The target is a flagellar basal-body/hook protein C-terminal domain-containing protein from Pirellulaceae.

Target sequence: MITPVNSVLASSINLNLNNYASASEKLADPQRSEDVDAVIKMKRSKQAAEAAMAAMARVNETAEHLLDIVV

Starting minibinder sequence: DLERIIELLNRALDGIEAVIAAIKSGDPDKDESRRRLDNAEDDLNEIISLLNDLAAETRGDESMESVTTALRAAANHPLSIIAFLRSILD

Co-folded model of the target and the binder:
Amino acid sequence: MITPVNSVLASSINLNLNNYASASEKLADPQRSEDVDAVIKMKRSKQAAEAAMAAMARVNETAEHLLDIVV
Amino acid sequence: DLERIIELLNRALDGIEAVIAAIKSGDPDKDESRRRLDNAEDDLNEIISLLNDLAAETRGDESMESVTTALRAAANHPLSIIAFLRSILD
């Protein structure tokens, strides 16, 4: 089942994982390993993805437990 | 700060899940359950306030705008669950 909350969280996860991969790829180049903007982007996108995944896991768990009541 | 927001979300959902478990047991302590829901609501409202501040601080950052929008939705959904659980408890 897909809810509006899950859709928004999944979109944020995908966006941030893509941004993380892009920034990580730039930093893998030894000529670019000191790019401060890429380091900041990589850190922020990782933190954002982790937060969205944690929220999704907890909201889904609570929704499953709620269904036990209404049945 | 995203770490604080997730901390508050976990705490609020722990409280909500405790009320769900009490209702499932068939004999919930209504005063205790209402207290837990009040505390969870306070935590969720604080999350929304922190998200508004964070969104203002990070305007223009695609990663942060995406996550603050998503987490705002993630906080509003449990508020609806709280309202439903209150109606069960009378």
């Amino acid at each position: 089942m897909i809810t509006p909350v899950n859709s928004v969280l999944a979109s944020s996860i995908n966006l941030n994982l893509n941004n993380y991969a892009s920034a990580s790829e730039k930093l893998a180049d030894p000529q670019r390993s000191e790019d401060v903007d890429a380091v900041i982007k990589m850190k922020r996108s990782k933190q954002a993805a982790e937060a969205a995944m944690a929220a999704m896991a907890r909201v889904n768990e609570t929704a499953e437990h709620l269904l036990d009541i209404v049945v | 700060d995203l770490e604080r927001i997730i901390e508050l979300l976990n705490r609020a959902l722990d409280g909500i899940e405790a009320v769900i478990a009490a209702i499932k047991s068939g004999d919930p302590d209504k005063d205790e359950s209402r207290r837990r829901l009040d505390n969870a609501e306070d935590d969720l409202n604080e999350i929304i306030s922190l998200l508004n501040d964070l969104a203002a601080e990070t305007r223009g950052d695609e990663s942060m705008e995406s996550v603050t929008t998503a987490l705002r939705a993630a906080a509003n959904h449990p508020l609806s669950i709280i309202a439903f659980l209150r109606s069960i408890l009378d």

All structures and binding outcomes here come from computation, not measurement.

## Trial 1

What happens with Ile20His in the binder's helix 1 and Ile88Phe in helix 3?

Result: The pair comes out behind the starting design in the prediction. His20 keeps isoleucine's contacts with target His65, Leu66 and Ile69 and adds a hydrogen bond to the His65 backbone. Position 88 still only grazes target Ile69. Lost packing elsewhere, including binder Phe84 against target Val70, may outweigh the gains.

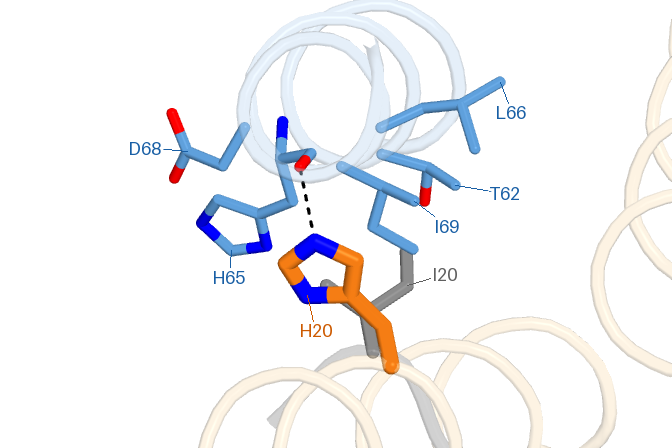
Ile20His near target His65, Leu66 and Ile69, with the old side chain gray, the new one orange and target residues blue. Throughout, dashed lines are the polar contacts of just the one model drawn; a bond that most other predictions lack is treated as absent in the text.

## Trial 2

How does Arg36Ile in helix 2 fare?

Result: Predicted binding is about the same. Neither side chain has a lasting contact with the target, and the starting design remains the current lead.

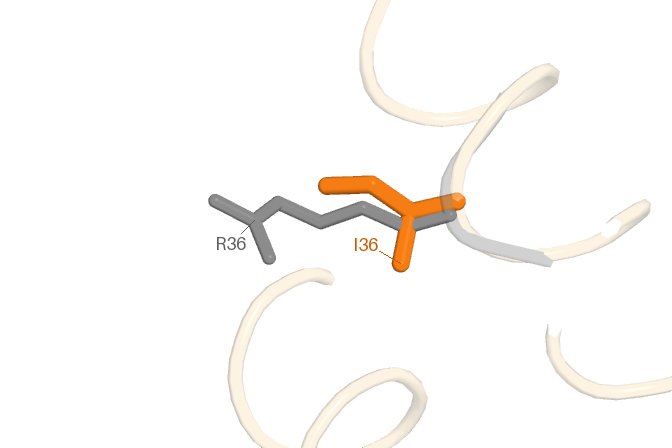
Arg36Ile, with no target residue close enough to draw.

## Trial 3

What follows from Leu13Phe in helix 1 with Val67Asp and Leu71Val in helix 3?

Result: This is expected to be a far weaker binder, and it cannot be placed reliably on the target. Originally, Leu13 rests against target Arg58, Val59 and Thr62, Val67 meets target Ala48, and Leu71 grazes target Ala51 and Ala55. Burying a charge beside alanine is plausibly costly, but no change is isolated.

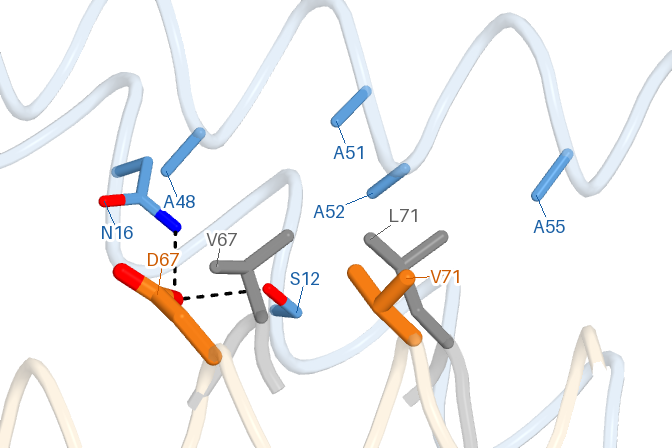
Val67Asp and Leu71Val near target Ala48, Ala51, Ala52 and Ala55.

## Trial 4

What does Val67Leu do alone?

Result: It falls behind in the prediction. Leucine reaches beyond target Ala48 to Ala51 and Ala52, so the extra contact may reflect crowding where the helices approach closely.

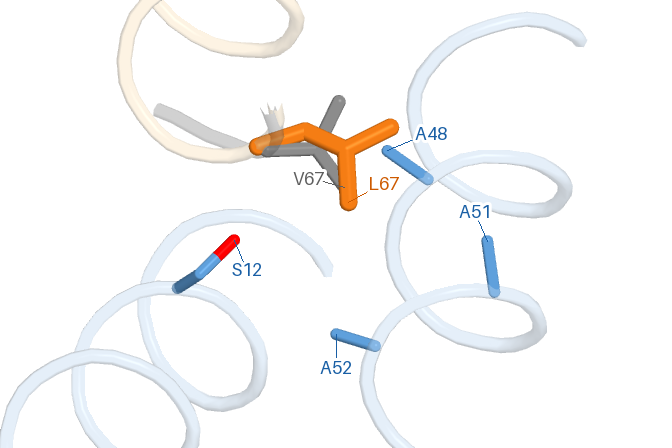
Val67Leu beside target Ala48, Ala51 and Ala52.

## Trial 5

What is the effect of Pro78Glu in helix 3?

Result: The design comes out ahead in the prediction and becomes the current lead. Proline has no steady target contact, while glutamate brushes target Val59 and Thr62, which binder Leu13 stops packing against. Removing proline may steady the helix; the contacts alone do not explain the gain.

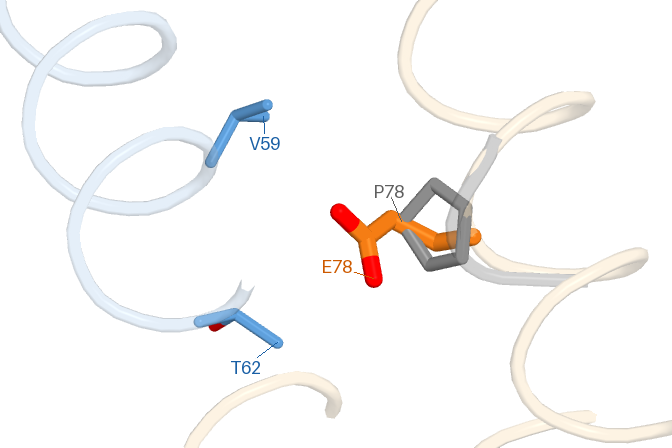
Pro78Glu near target Val59 and Thr62.

## Trial 6

How do Leu2Gln in the opening loop and Ser66Lys and Glu78Phe in helix 3 fare together?

Result: A weaker binder is expected. Gln2 trades packing on target Ala51 for a hydrogen bond to the Ala48 backbone. Lys66 bonds to target Ser11 instead of Ser12. Phe78 settles against target Arg58, Val59 and Thr62, while binder Glu17 loses its salt bridge to Arg58. Any of these could contribute.

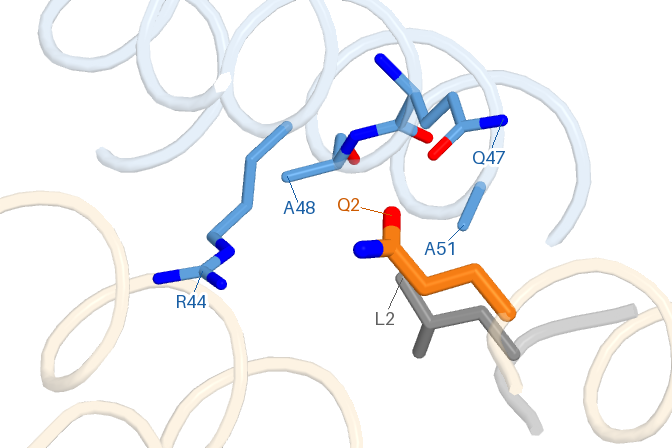
Leu2Gln near target Gln47, Ala48 and Ala51.

## Trial 7

What about Glu62Asp, Ser63Asp and Val67Leu, all in helix 3?

Result: The prediction puts them far behind. The shorter Asp62 loses the hydrogen bond to target Asn19 and most contact with Leu15. Asp63 bonds to target Asn19 and Ser45 instead of Asn16. Val67Leu alone costs less on the starting design, suggesting that the aspartates add to the penalty.

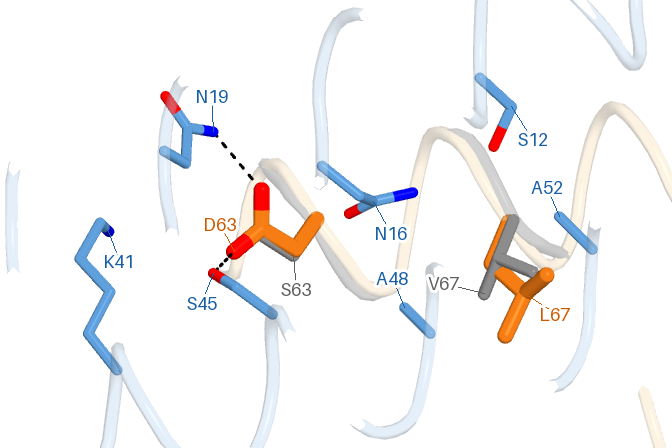
Ser63Asp and Val67Leu near target Asn16, Asn19, Ser45 and Ala48.

## Trial 8

Where do Leu71Phe and Glu78Gln in helix 3 leave the design?

Result: It is expected to be a much weaker binder. Phe71 presses on target Ala51, Ala52 and Ala55, a surface leucine only skims. Gln78 keeps glutamate's faint contacts. The ring may wedge the helices apart, though it is not tested alone.

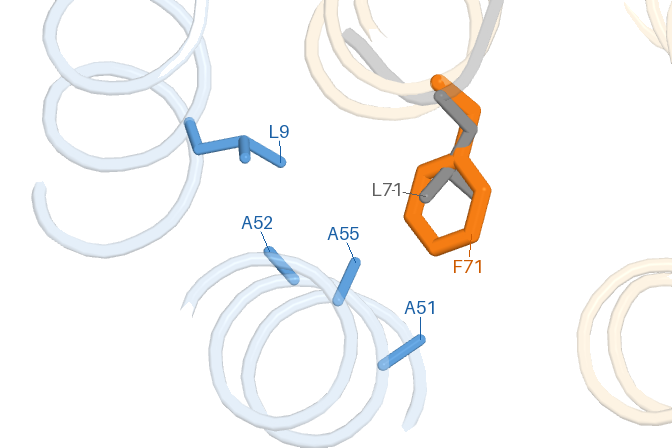
Leu71Phe near target Ala51, Ala52 and Ala55.

## Trial 9

What happens with Glu17Gln in helix 1 and the loop changes Arg59Ala and Asp90Ser?

Result: A stronger binder is expected, and all three join the current lead. Glu17 forms a salt bridge with target Arg58 but sits near the negatively charged target Glu61. Neutral glutamine gives up that bridge, hydrogen bonds to target Glu61 as well as Thr62, and rests against His65. Relief of repulsion is a plausible cause, although the loop changes could contribute without steady target contact.

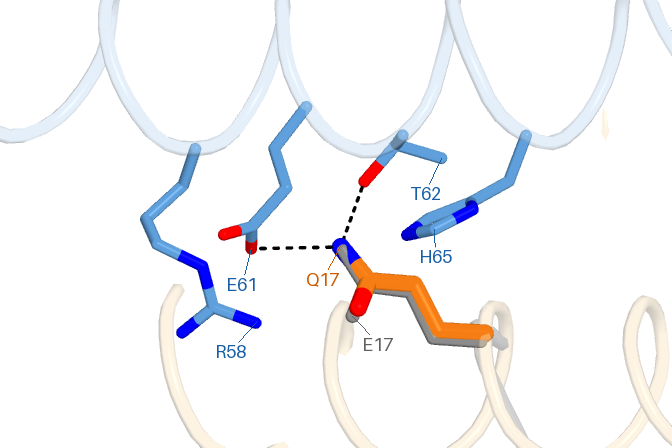
Glu17Gln among target Arg58, Glu61, Thr62 and His65.

## Trial 10

What comes of Leu2Met and Gln17Pro with Ala73Leu in helix 3?

Result: They come out behind in the prediction. Met2 keeps leucine's partners, and position 73 shifts from grazing target Val5 to packing on Val8. Pro17 loses the hydrogen bonds to target Glu61 and Thr62 and may distort helix 1, making it the likeliest cause.

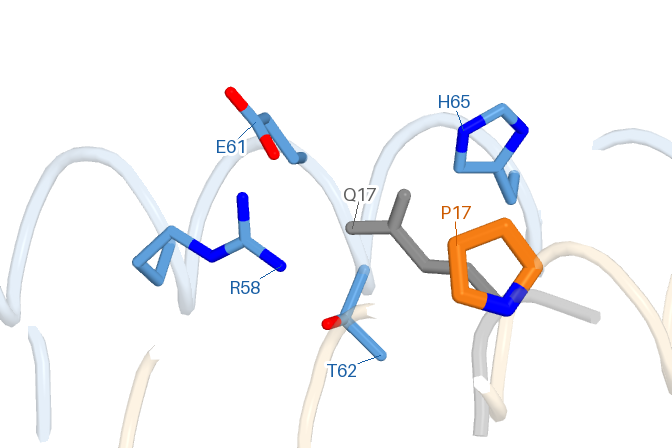
Gln17Pro near target Glu61, Thr62 and His65.

## Trial 11

How do Asp1Ser at the binder's N-terminus and Asn39Asp in helix 2 fare?

Result: The pair comes out ahead in the prediction and is carried forward. Neither position holds a steady target contact before or after, so the interface offers no explanation.

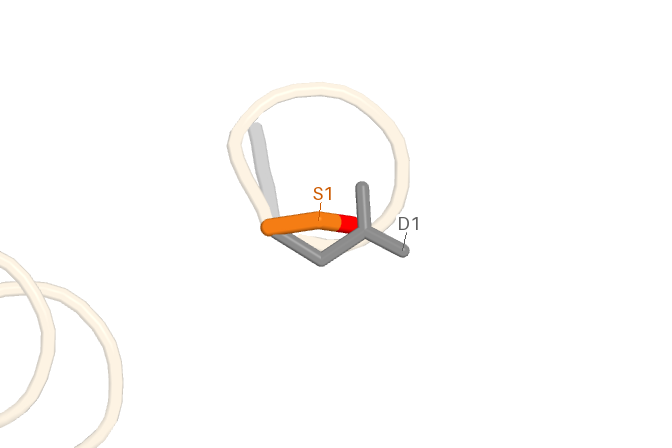
Asp1Ser, with no target residue near enough to show.

## Trial 12

What do Val67Gly and Ile88Leu do in helix 3?

Result: The prediction is roughly level, and the current lead stays. Glycine gives up valine's packing on target Ala48 and its backbone hydrogen bond to target Ser12, while position 88 still skims target Ile69. New contacts, including binder Leu71 against target Ala51, may compensate.

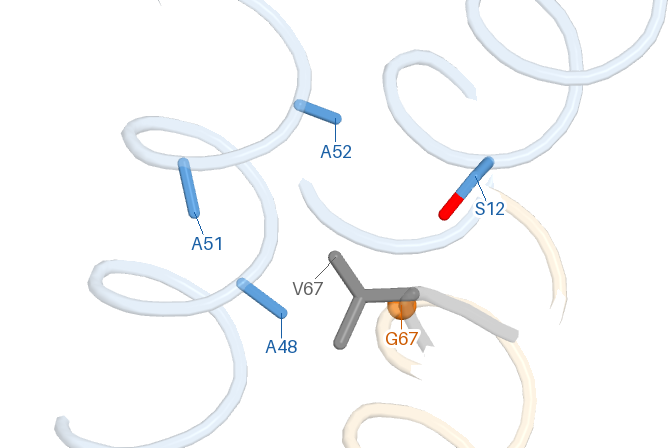
Val67Gly near target Ser12, Ala48 and Ala51.

## Trial 13

What follows from Asn10Asp in helix 1 with Ser66Gln in helix 3?

Result: This is expected to be a weaker binder. Asp10 turns a hydrogen bond with target Arg58 into a salt bridge. The longer Gln66 lies against target Ser12 and Leu15 but loses serine's hydrogen bond to Ser12, which may matter more.

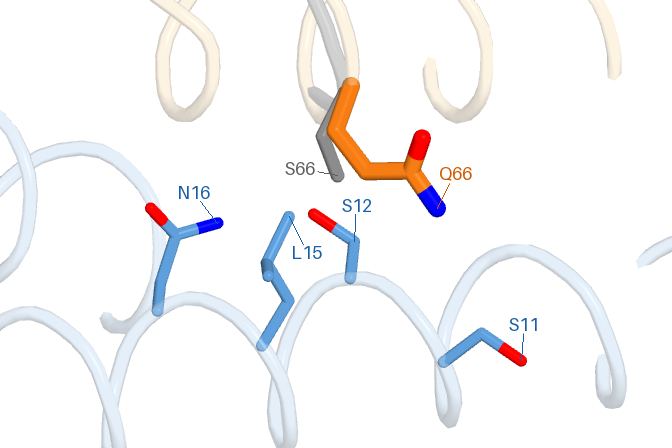
Ser66Gln beside target Ser12 and Leu15.

## Trial 14

What is the effect of Ser63Thr in helix 3?

Result: It lands far behind in the prediction. Threonine keeps the hydrogen bonds to target Asn16 and Asn19, adds one to Ser45 and shifts its packing from Ser45 to Arg44. Binder Glu62, however, loses its bond to target Asn19. The added methyl group may disturb a tightly fitted polar network.

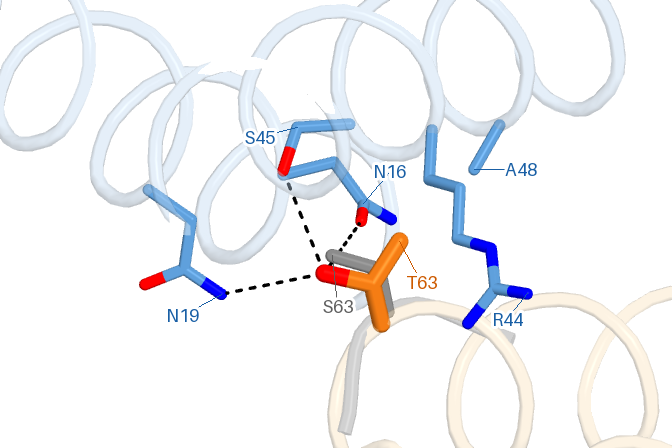
Ser63Thr among target Asn16, Asn19, Arg44 and Ser45.

## Trial 15

How does Asn10Asp fare with Ile23Val, also in helix 1?

Result: Predicted binding is essentially unchanged, and neither change is kept. Asp10 again forms a salt bridge with target Arg58, and the smaller Val23 still reaches target Ile69. This points toward Ser66Gln as the liability in trial 13.

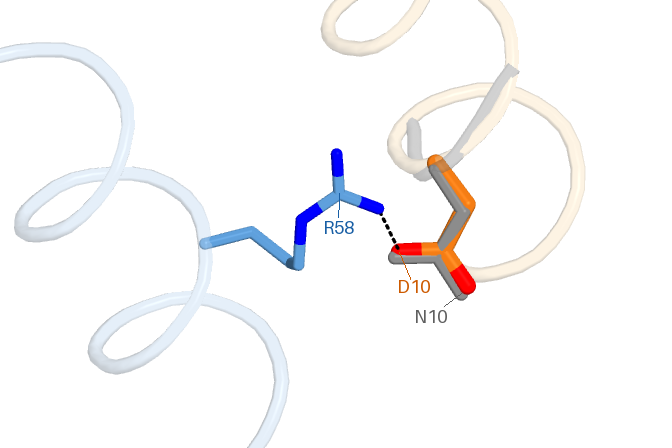
Asn10Asp beside target Arg58.

## Trial 16

What does Ala70Leu do in helix 3?

Result: A far weaker binder is expected. Alanine nestles against target Val8 and Leu9, whereas leucine yields no dependable model of the complex. There is probably too little room for the larger side chain.

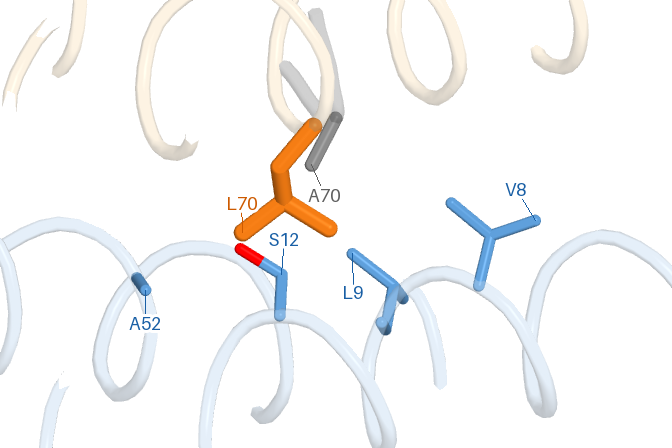
Ala70Leu near target Val8, Leu9 and Ser12.

## Trial 17

What about Ala70Asp with Ile81Leu, both in helix 3?

Result: They come out far behind in the prediction. Leu81 preserves the contact with target Leu66, but Asp70 leaves target Val8 and Leu9 for Ser12. A larger, charged residue likely suits this snug hydrophobic spot poorly.

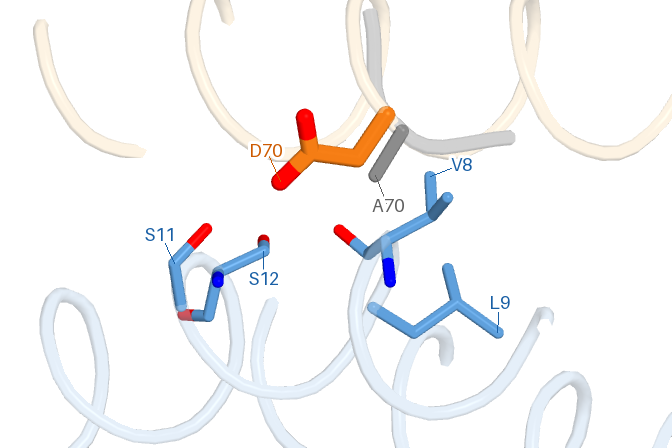
Ala70Asp near target Val8, Leu9 and Ser12.

## Trial 18

What happens with Phe84Tyr in helix 3?

Result: It comes out about even in the prediction and is not kept. Both rings lie against target Leu66 and Val70, so the added hydroxyl appears tolerated.

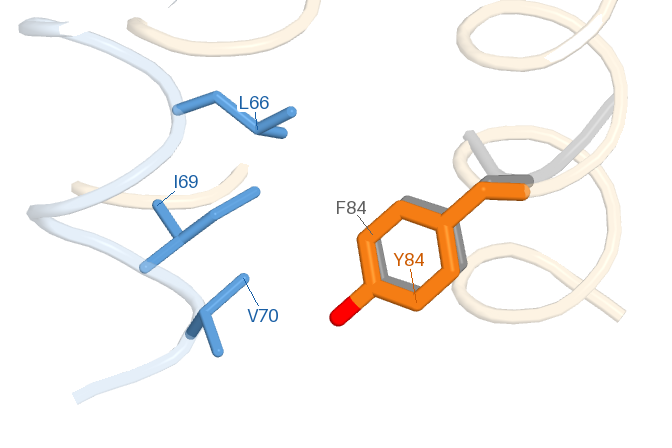
Phe84Tyr near target Leu66, Ile69 and Val70.

## What this target wants

The best design is the one from trial 11, carrying Asp1Ser, Glu17Gln, Asn39Asp, Arg59Ala, Pro78Glu and Asp90Ser. It is expected to be a far stronger binder than the start.

Final sequence: SLERIIELLNRALDGIQAVIAAIKSGDPDKDESRRRLDDAEDDLNEIISLLNDLAAETAGDESMESVTTALRAAANHELSIIAFLRSILS

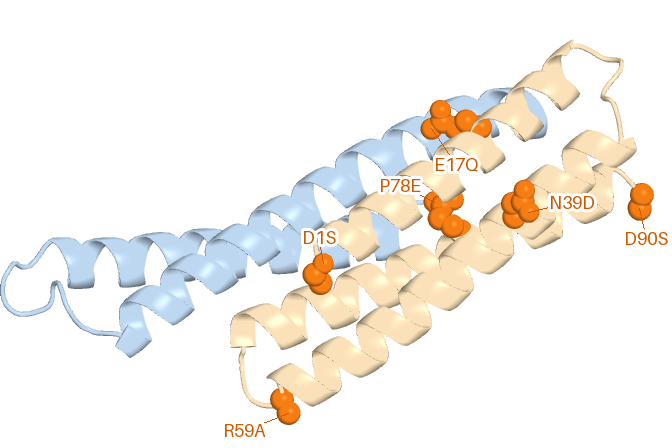
The final complex, with the target pale blue, the binder pale orange and side chains that differ from the start as orange spheres.

The predictions favor small side chains where binder helix 3 lies close to the target: Ser63 bonding to target Asn16 and Asn19, probably Ser66 bonding to target Ser12, nothing larger than Val67 against target Ala48, and Ala70 against target Val8 and Leu9. Further along, glutamate is favored over proline at binder position 78.

Along helix 1, the favored design offers Asn10 and Asp14 to target Arg58, neutral Gln17 to target Glu61 and Thr62, and Lys24 to target Asp68. Binder Ile20, Ile23, Ile81 and Phe84 cover the hydrophobic patch of target Leu66, Ile69 and Val70, with valine at 23 and tyrosine at 84 apparently tolerated.

The predictions argue against added bulk at binder positions 63, 67 and 70. Less certainly, because they come with other changes, they also disfavor aspartate at those sites, phenylalanine at 71 and proline at 17. On this surface, a close fit appears to count for more than extra contacts.